# A nanobody against the helical face of Cas2

A surface that mixes carboxylates with hydrophobic side chains poses a chemical problem. A binder must cover the oily groups to exclude water, yet any acid it buries needs hydrogen-bond donors to replace the water it loses. The largely helical site considered here, on the CRISPR-associated endoribonuclease Cas2 from an unclassified Cenarchaeum, is such a surface. All structures and binding effects below were computed, and none of the binders was made or measured.

Target sequence: MRNRYIVCYDVADPKRLHKTYKKMNGYGDPVQYSVFQCELSDMELLYMQDDLNGILNLQEDRVLIVNTGPSGNDISKHISTIGAPLKSRGDSAIII

Starting nanobody: QVQLQESGGGLVQPGGSLRLSCAASGSIFRIRAIGWYRQAPGKQREQVATILKSGGTYYADSVKGRFTISRDNAKNTVYLQMNSLKPEDTAVYYCNATSGEGPPPTPDSWGQGTQVTVSS

Folding the sequences together gives this model.
Amino acid sequence: MRNRYIVCYDVADPKRLHKTYKKMNGYGDPVQYSVFQCELSDMELLYMQDDLNGILNLQEDRVLIVNTGPSGNDISKHISTIGAPLKSRGDSAIII
Amino acid sequence: QVQLQESGGGLVQPGGSLRLSCAASGSIFRIRAIGWYRQAPGKQREQVATILKSGGTYYADSVKGRFTISRDNAKNTVYLQMNSLKPEDTAVYYCNATSGEGPPPTPDSWGQGTQVTVSS
């Protein structure tokens, strides 16, 4: 089973921010600066959290991970946007 | 190079328990995770449980609440305690180790497997 997650990070140090961005591109697609949409199994989520723990300064940095339910669910009715459209990658539409 | 040796398999009645062991040797300091997969005849190999060096654990839905993975660092050994065993748990159980960086990493070392049979 795979769920869709919205991952938001606030990283104080530029070097750690760059590493976080590179790592997150391996797990999901950017929606906007420091915000990713990921489709992950439970095991992939565990590894992503483990990777981030190895990069972050847990005293200065923070990551919010929101489980939006199974990847097949349409959550667009719960999403509103203002301004320029959100980015989209691949064959699947990004729901934010 | 990592070597993994499983033990503890066998024949057990439904409702019974077994404890599998996976002893790791060789270049073990790079291991991020040790886990268990299983393969029943005619089925694809499936993940059962995994424990990270950092302590995080994963369980497949089919075994949650019945199986517990644990680690004894002094012995470089990972255990899978299997309780309330069902005929559906019958499979060859493979220990595996993951050392890669992902994202996400995949198992890169495997044991030979140990048979678990749950039968009346």

Numbering runs sequentially along each chain, without an antibody scheme. Cas2 residues are marked "target", and the others belong to the nanobody. Each mutant was built on and compared with the best design at that point, called the parent.

In the starting model, R32 in CDR1 formed salt bridges with target D50 and D51. In CDR2, L52 lay against target L46 and D50, S54 hydrogen-bonded to target D50, and Y58 rested on target D42 and M43. The CDR3 prolines P103, P104 and P105 spread over target K23, G26, Y27, E44 and Y47.

## Around target M43 and Y47

Y58F left predicted binding essentially unchanged, and the parent stayed. Phenylalanine rested on target D42 and M43 as tyrosine had, suggesting that the hydroxyl contributed little. A salt bridge from framework K64 to target D42 disappeared without evident cost.

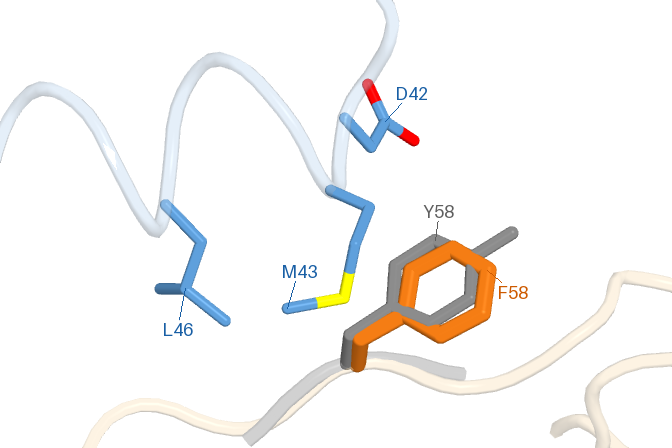
Y58F beside target D42, M43 and L46, with the old side chain in gray, the new one in orange and target residues in blue. Dashes in these pictures mark polar contacts in a single prediction; the discussion ignores those that don't recur across predictions.

A33S with K53R was predicted to impair binding and was dropped. In CDR1, S33 kept alanine's contact with target Y47 and added a hydrogen bond to it, while R32 reached that tyrosine's backbone. Neither lysine nor arginine at CDR2 position 53 engaged the target steadily. The loss of contacts from K64, P103 and P104, to target D42, K23 and E44 respectively, may have outweighed the gains.

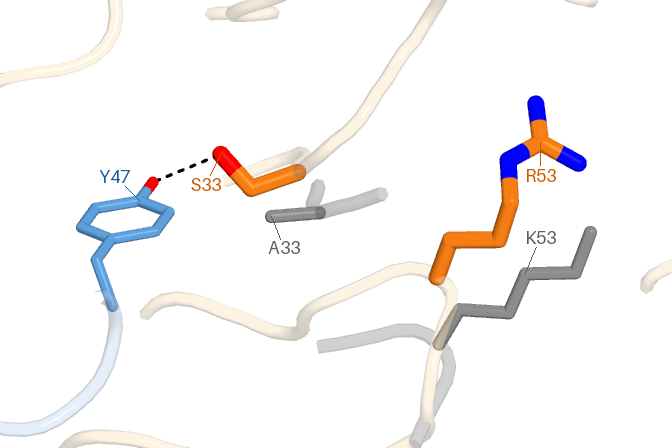
A33S and K53R, shown with target Y47.

P103Y was expected to reduce affinity and was not kept. Proline had touched target K23, G26 and Y27, whereas tyrosine lay across target Y27, M43, E44 and Y47. A33 lost target Y47 and P104 lost target E44, so the large ring probably displaced existing packing as it made its own.

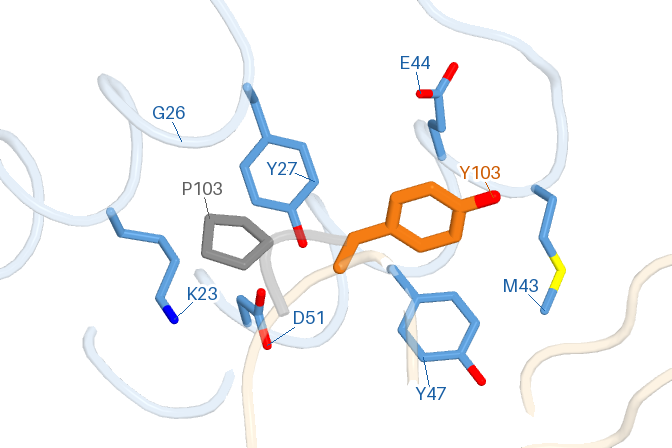
P103Y among target K23, G26, Y27, M43, E44 and Y47.

## CDR2 and target D50

With S54Y and G56S, predicted binding improved, and this mutant became the parent. The nanobody shifted on the helix. Y54 replaced serine's hydrogen bond to target D50 with one from its backbone, and lay against target D50 and G54. Glycine 56 had only grazed target L46, but S56 contacted target L46 and D50, bonding to the aspartate through both side chain and backbone.

The backbones of K53 and G55 also bonded to target D50. A loop that points its amide groups at a carboxylate can replace the acid's water, which plausibly explained the gain, although the two substitutions could not be credited separately. R32 exchanged its salt bridge to target D50 for a hydrogen bond to target Y27, while T50 left target M43 and Y58 left target D42.

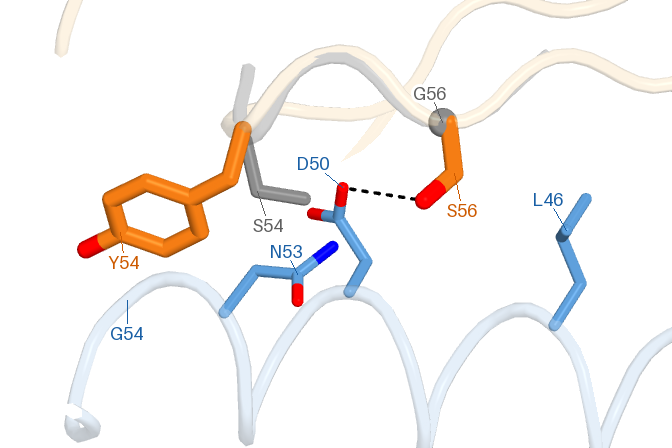
S54Y and G56S near target L46, D50, N53 and G54, with the old binder laid onto the new pose.

Combining L52F, Y58R and P103G sharply reduced predicted binding, and the parent stood. No reliable complex emerged, so only the old contacts offered clues. L52 had nestled against target L46, Y47 and D50, where a ring might not fit. Arginine brought charge to a position facing target M43, and glycine removed the proline that had covered target G26 and Y27.

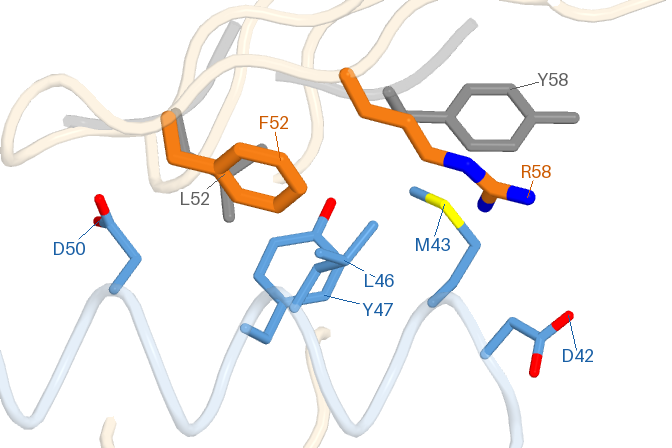
L52F and Y58R, shown with target M43, L46, Y47 and D50.

Y54S, S56G and P104F together were predicted to impair binding severely and were discarded. The binding mode became uncertain. The reversions removed the tyrosine and serine that had lain against target D50, and phenylalanine added bulk where P104 had only brushed target E44. Since the starting design had docked with S54 and G56, the new CDR3 ring may have shared the blame.

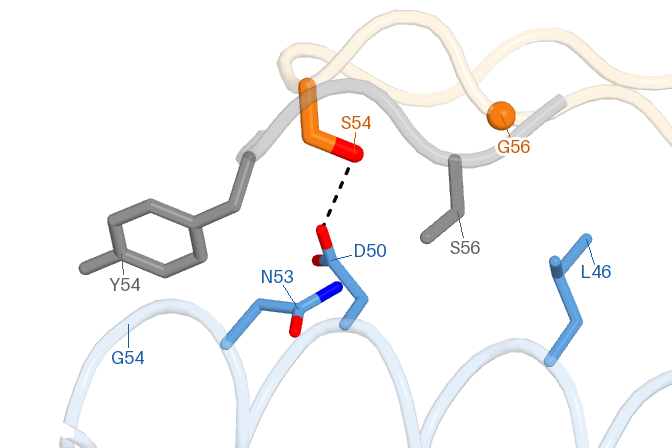
Y54S and S56G near target L46, D50, N53 and G54.

The pair Y54A and Y58M was expected to reduce affinity greatly, and it was rejected. A54 scarcely reached target D50, and the backbone bonds to that acid from K53, position 54 and G55 vanished. R32 returned from target Y27 to target D50. M58 kept target M43 and added target D42, and T50 regained target M43. These contacts recalled the starting pose, suggesting that the ring at 54 had helped hold the loop around the aspartate.

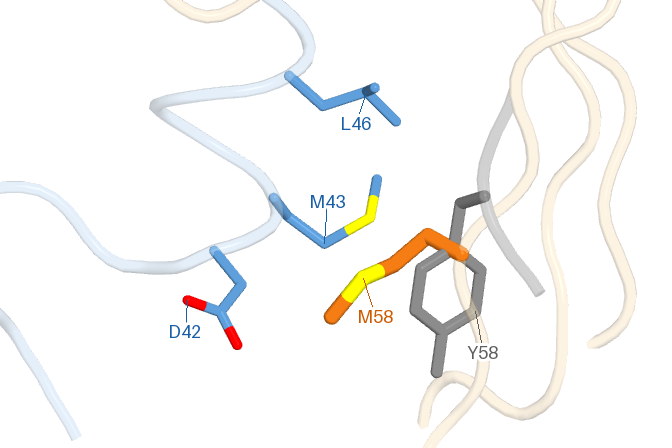
Y58M beside target D42, M43 and L46.

For R32F, L52Y and S56G, predicted binding fell steeply, so the parent remained. The mutant had no dependable pose. Phenylalanine could reproduce neither arginine's salt bridge to target D51 nor its hydrogen bond to target Y27. Tyrosine enlarged the closely surrounded position 52, and glycine removed the hydroxyl bonded to target D50. Any of these could have contributed.

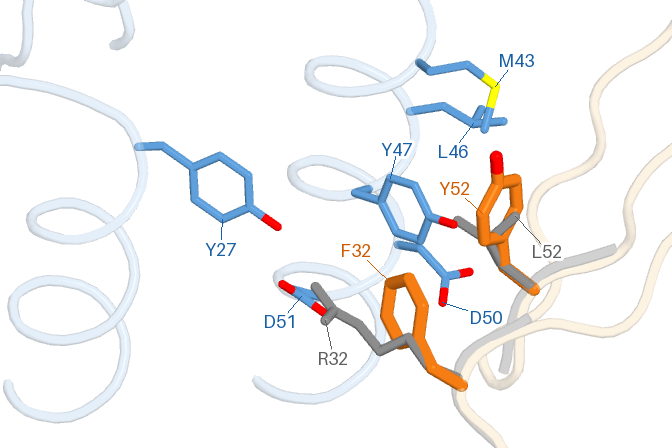
R32F and L52Y near target Y27, L46, Y47, D50 and D51, with the mutant laid onto the parent's pose.

## CDR1 and the neighboring CDR2 contacts

I31L was predicted to improve binding and was carried forward. Neither isoleucine nor leucine at this CDR1 position touched the target consistently, so contacts did not explain the result. Moving the side-chain branch away from the backbone may have eased the loop's conformation.

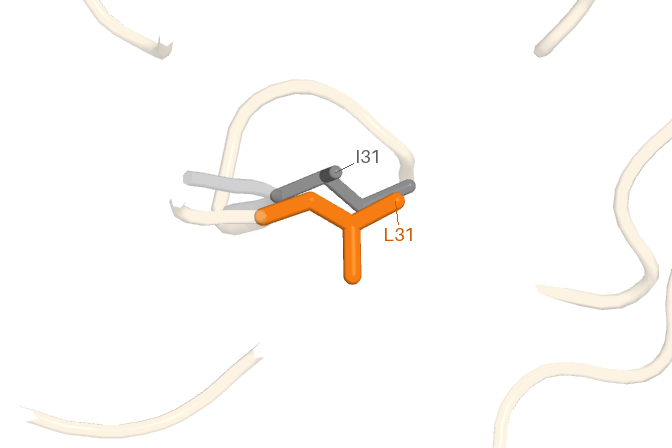
I31L, with no target residue close enough to be drawn.

L52Y with Y58S greatly reduced predicted binding and was set aside. The complex could not be modelled with confidence. Serine was probably too short to cover target M43 as Y58 had, and tyrosine may have crowded the space that leucine filled against target L46, Y47 and D50. Every mutant with phenylalanine or tyrosine at 52 had lacked a clear pose, though always alongside other changes.

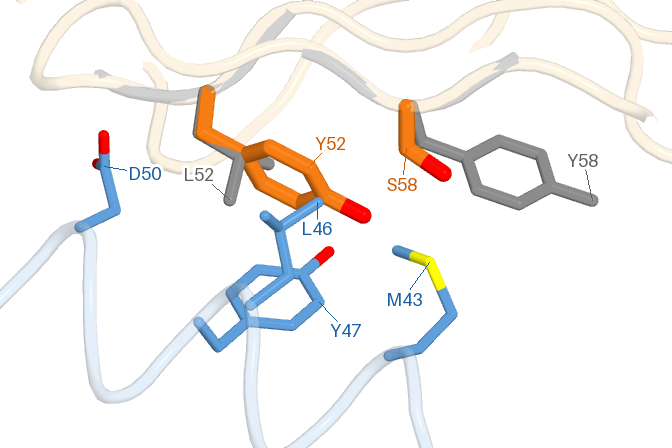
L52Y and Y58S near target M43, L46, Y47 and D50, with the mutant laid onto the parent's pose.

The combination of R32I, L52K, Y54T and P105W was expected to reduce affinity drastically and was not retained. No trustworthy pose remained to inspect. It removed the charge paired with target D51, put a charge beside target L46, took away the ring over target G54, and replaced a compact proline on target Y47 with tryptophan. The effects could not be separated.

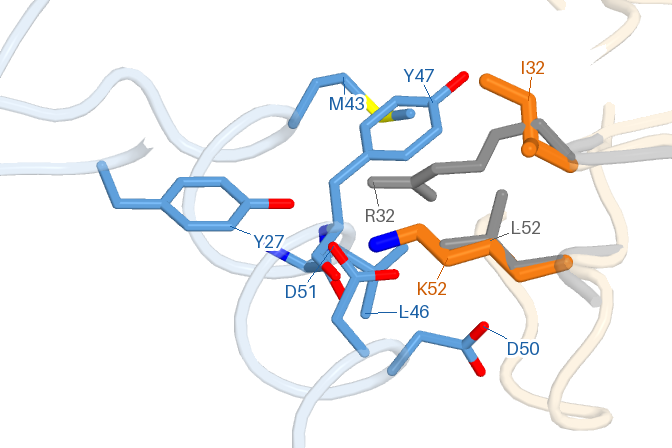
R32I and L52K near target Y27, L46, Y47, D50 and D51, with the mutant laid onto the parent's pose.

## CDR3 and the target's tyrosines

F29S, T98E and D108E were together expected to enhance affinity, giving a new parent. In CDR3, T98 had hardly touched target Y47, whereas the longer E98 hydrogen-bonded to it, a carboxylate being a good acceptor for a phenolic hydroxyl. Positions 29 and 108 made no lasting target contact before or after.

R32 regained its salt bridge to target D50 and bonded to the backbone of target Y47, and P104 took over from A33 and P105 against that tyrosine. E98 was the most direct explanation, but it was never tried alone.

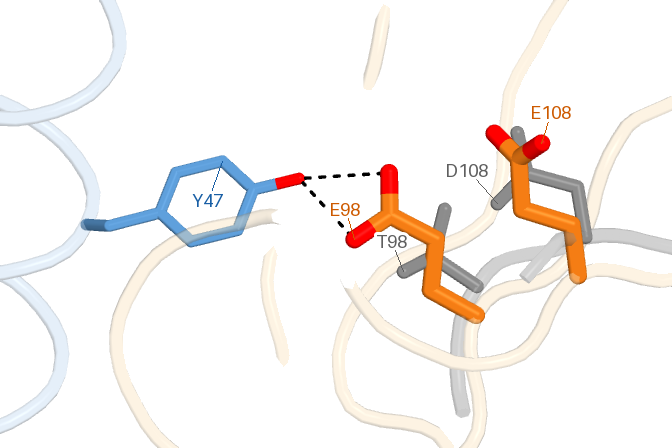
T98E and D108E, shown with target Y47.

After P103I and P105I, predicted binding was about the same, and the parent was kept. Unlike proline, isoleucine has a backbone NH, and I103 formed a main-chain hydrogen bond with target G26 while lying against target Y27 and E44. I105 reached target E44 and Y47, which P105 had not held. A33 regained target Y47, and Y54 touched target D51. However, R32 lost its salt bridges and its bond to the target backbone, perhaps cancelling these gains.

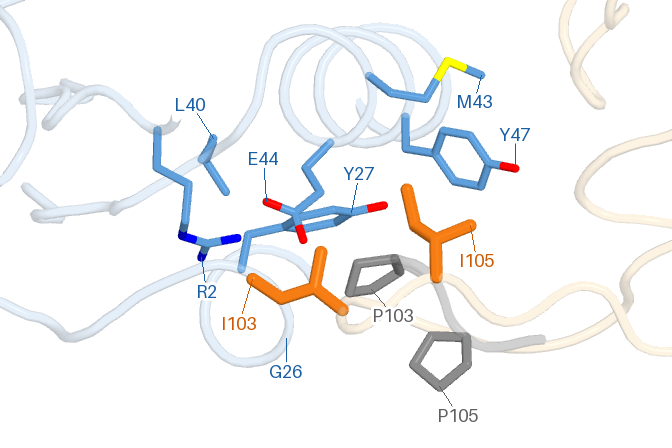
P103I and P105I near target G26, Y27, E44 and Y47.

S56I, P103I, P104R and P107S were jointly predicted to improve binding, and all passed into the parent. I56 gave up serine's side-chain bond to target D50 but kept the backbone bond and extended its packing from target L46 and D50 to target Q49. Y58 also reached target L46. I103 again bonded to target G26 and contacted target Y27 and E44.

R104 abandoned proline's contacts with target E44 and Y47, position 107 stayed clear of the target, and R32 lost the same polar contacts as in the previous mutant. Because P103I had appeared there without net benefit, better hydrophobic cover around target L46 was a plausible, though unproven, source of the gain.

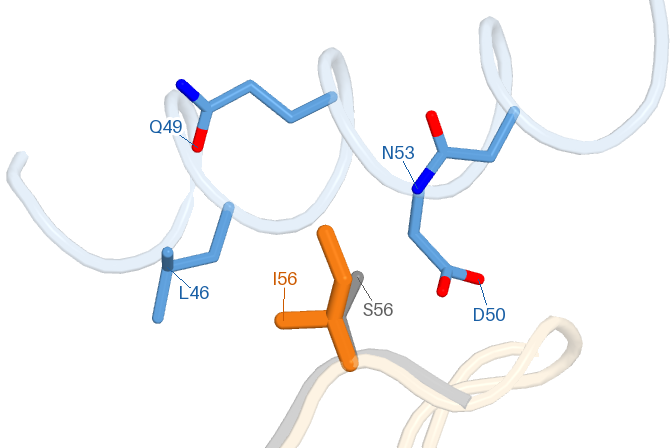
S56I beside target L46, Q49, D50 and N53.

## CDR2 along the helix from target L46 to G54

With L52T, K53P, I56W and G102N, predicted binding was reduced, and the parent was unchanged. T52 lost target Y47 but hydrogen-bonded to target D50. W56 kept isoleucine's packing and bonded to target N53, and N102 bonded to target K23 while covering target G26 and Y27 more closely than glycine had.

Yet proline at 53 had no amide hydrogen to offer target D50, and the backbone bonds from positions 55 and 56 went too, as did the one from I103 to target G26. The new side-chain bonds apparently did not make up for these losses.

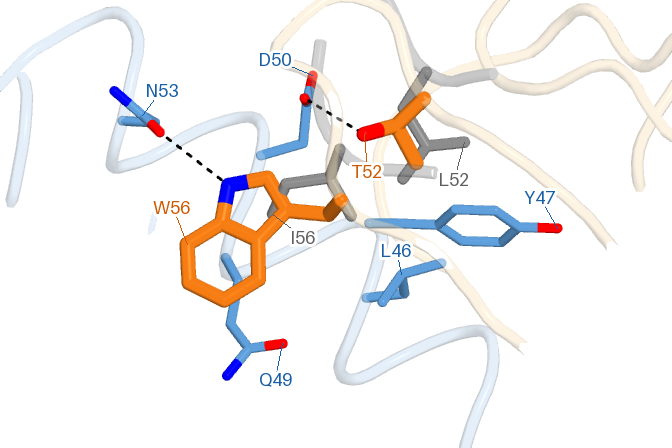
I56W and L52T near target L46, Y47, Q49, D50 and N53.

R32S, G55A and I56L were predicted to impair binding strongly and were dropped. S32 only skimmed target Y47, against which arginine had lain. A55 and L56 preserved their backbone bonds to target D50, and leucine touched the same residues as isoleucine. Elsewhere, Y58 lost target L46 and I103 lost its bond to target G26. The long side chain at 32 may have mattered even without salt bridges, or alanine may have strained a turn suited to glycine.

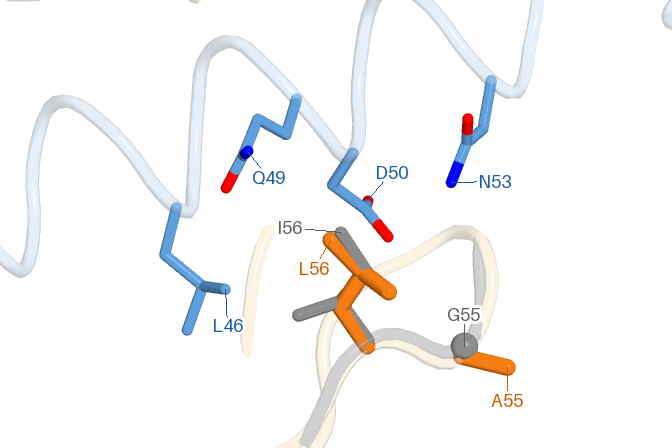
I56L and G55A near target L46, Q49, D50 and N53.

Predicted binding was far weaker with K53D, G55Y and I56P, which were rejected. No convincing complex was obtained. All three positions had bonded to target D50 through their backbones. Proline could not donate such a bond, aspartate brought like charge near the acid, and tyrosine replaced a flexible glycine, so each could have disturbed the loop.

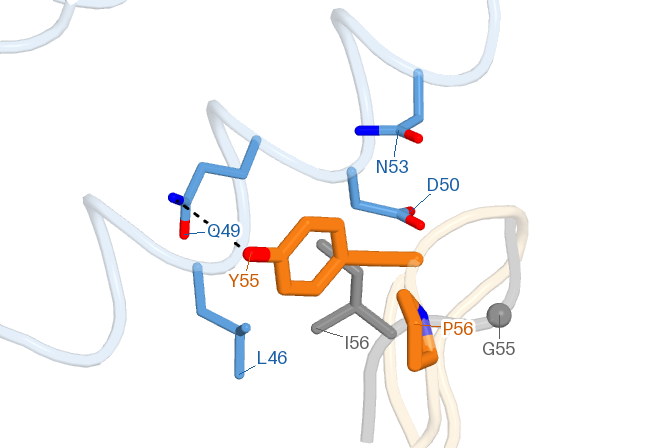
G55Y and I56P near target L46, Q49, D50 and N53.

L52H, G55K, I56T and G102Y were expected to reduce affinity markedly, leaving the parent in place. H52 kept leucine's contacts, K55 kept the backbone bond to target D50, and Y102, like glycine, made only glancing contact. T56 added hydrogen bonds to target D50 and N53 but uncovered target L46 and Q49. Y58 left target M43, I103 lost its bond to target G26, and R104 approached the like-charged target R2. Lost hydrophobic cover and repulsion may both have counted.

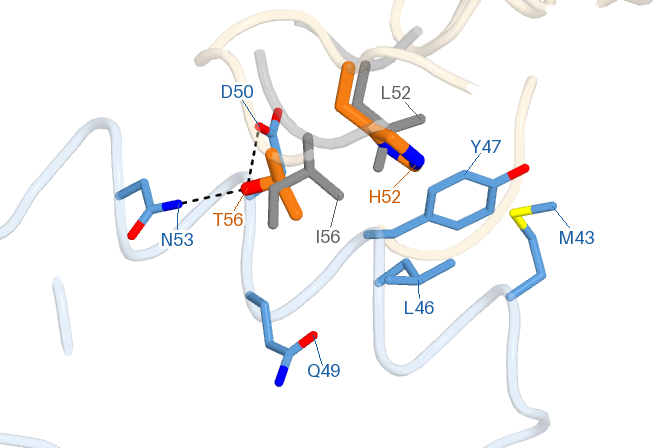
I56T and L52H near target L46, Y47, Q49, D50 and N53.

The conservative set L52I, K53M, Y54F and I56L was predicted to impair binding substantially and was not adopted. The backbone bonds to target D50 survived, I52 matched leucine's contacts, and F54 lay on target D50, D51 and G54 as tyrosine had. L56 lost target L46, and methionine removed a positive charge near an acidic surface, but the contacts did not account for so large a decline.

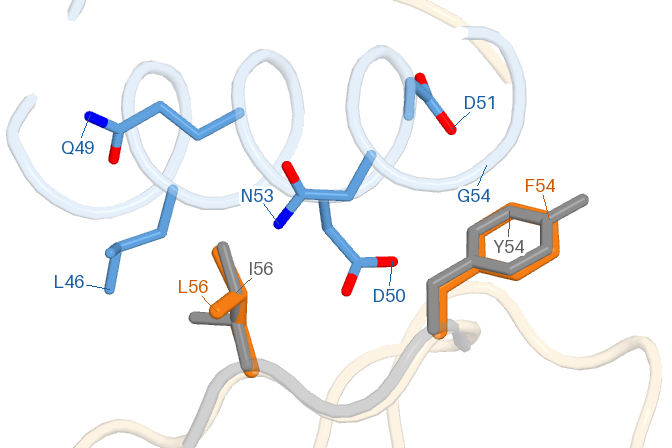
I56L and Y54F near target L46, Q49, D50, D51 and G54.

## The interface as a whole

The best design carried F29S, I31L, S54Y, G56I, T98E, P103I, P104R, P107S and D108E. Its predicted binding was greatly improved over the start, and its interface was modelled with confidence.

Final nanobody: QVQLQESGGGLVQPGGSLRLSCAASGSISRLRAIGWYRQAPGKQREQVATILKYGITYYADSVKGRFTISRDNAKNTVYLQMNSLKPEDTAVYYCNAESGEGIRPTSESWGQGTQVTVSS

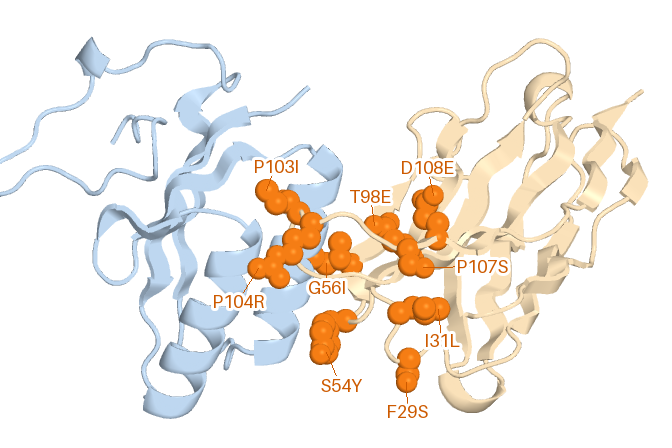
The final complex, with the target in pale blue, the binder in pale orange and side chains that differ from the start as orange spheres.

The predictions favored a CDR2 loop whose backbone, from 53 to 56, surrounded target D50, with close hydrophobic packing around it. That meant leucine at 52 against target L46 and Y47, tyrosine at 54 over target D51 and G54, glycine at 55, and isoleucine at 56 on target L46 and Q49. An aromatic ring at 58 covered target M43.

Beyond CDR2, the favored design set the long side chain of R32 against target Y47, with E98 hydrogen-bonded to the same tyrosine. The unaltered E101 formed a salt bridge with target K23, and I103 offered its backbone to target G26 and its side chain to target Y27 and E44.

Most substitutions came in groups, so the warnings are tentative. The predictions disfavored replacing R32, L52 or G55, shrinking Y54, putting proline at 53 or 56, and placing tyrosine at 103. Extra side-chain hydrogen bonds did not ensure better predicted binding, particularly when they came at the expense of the backbone grip on target D50 or the cover over target L46.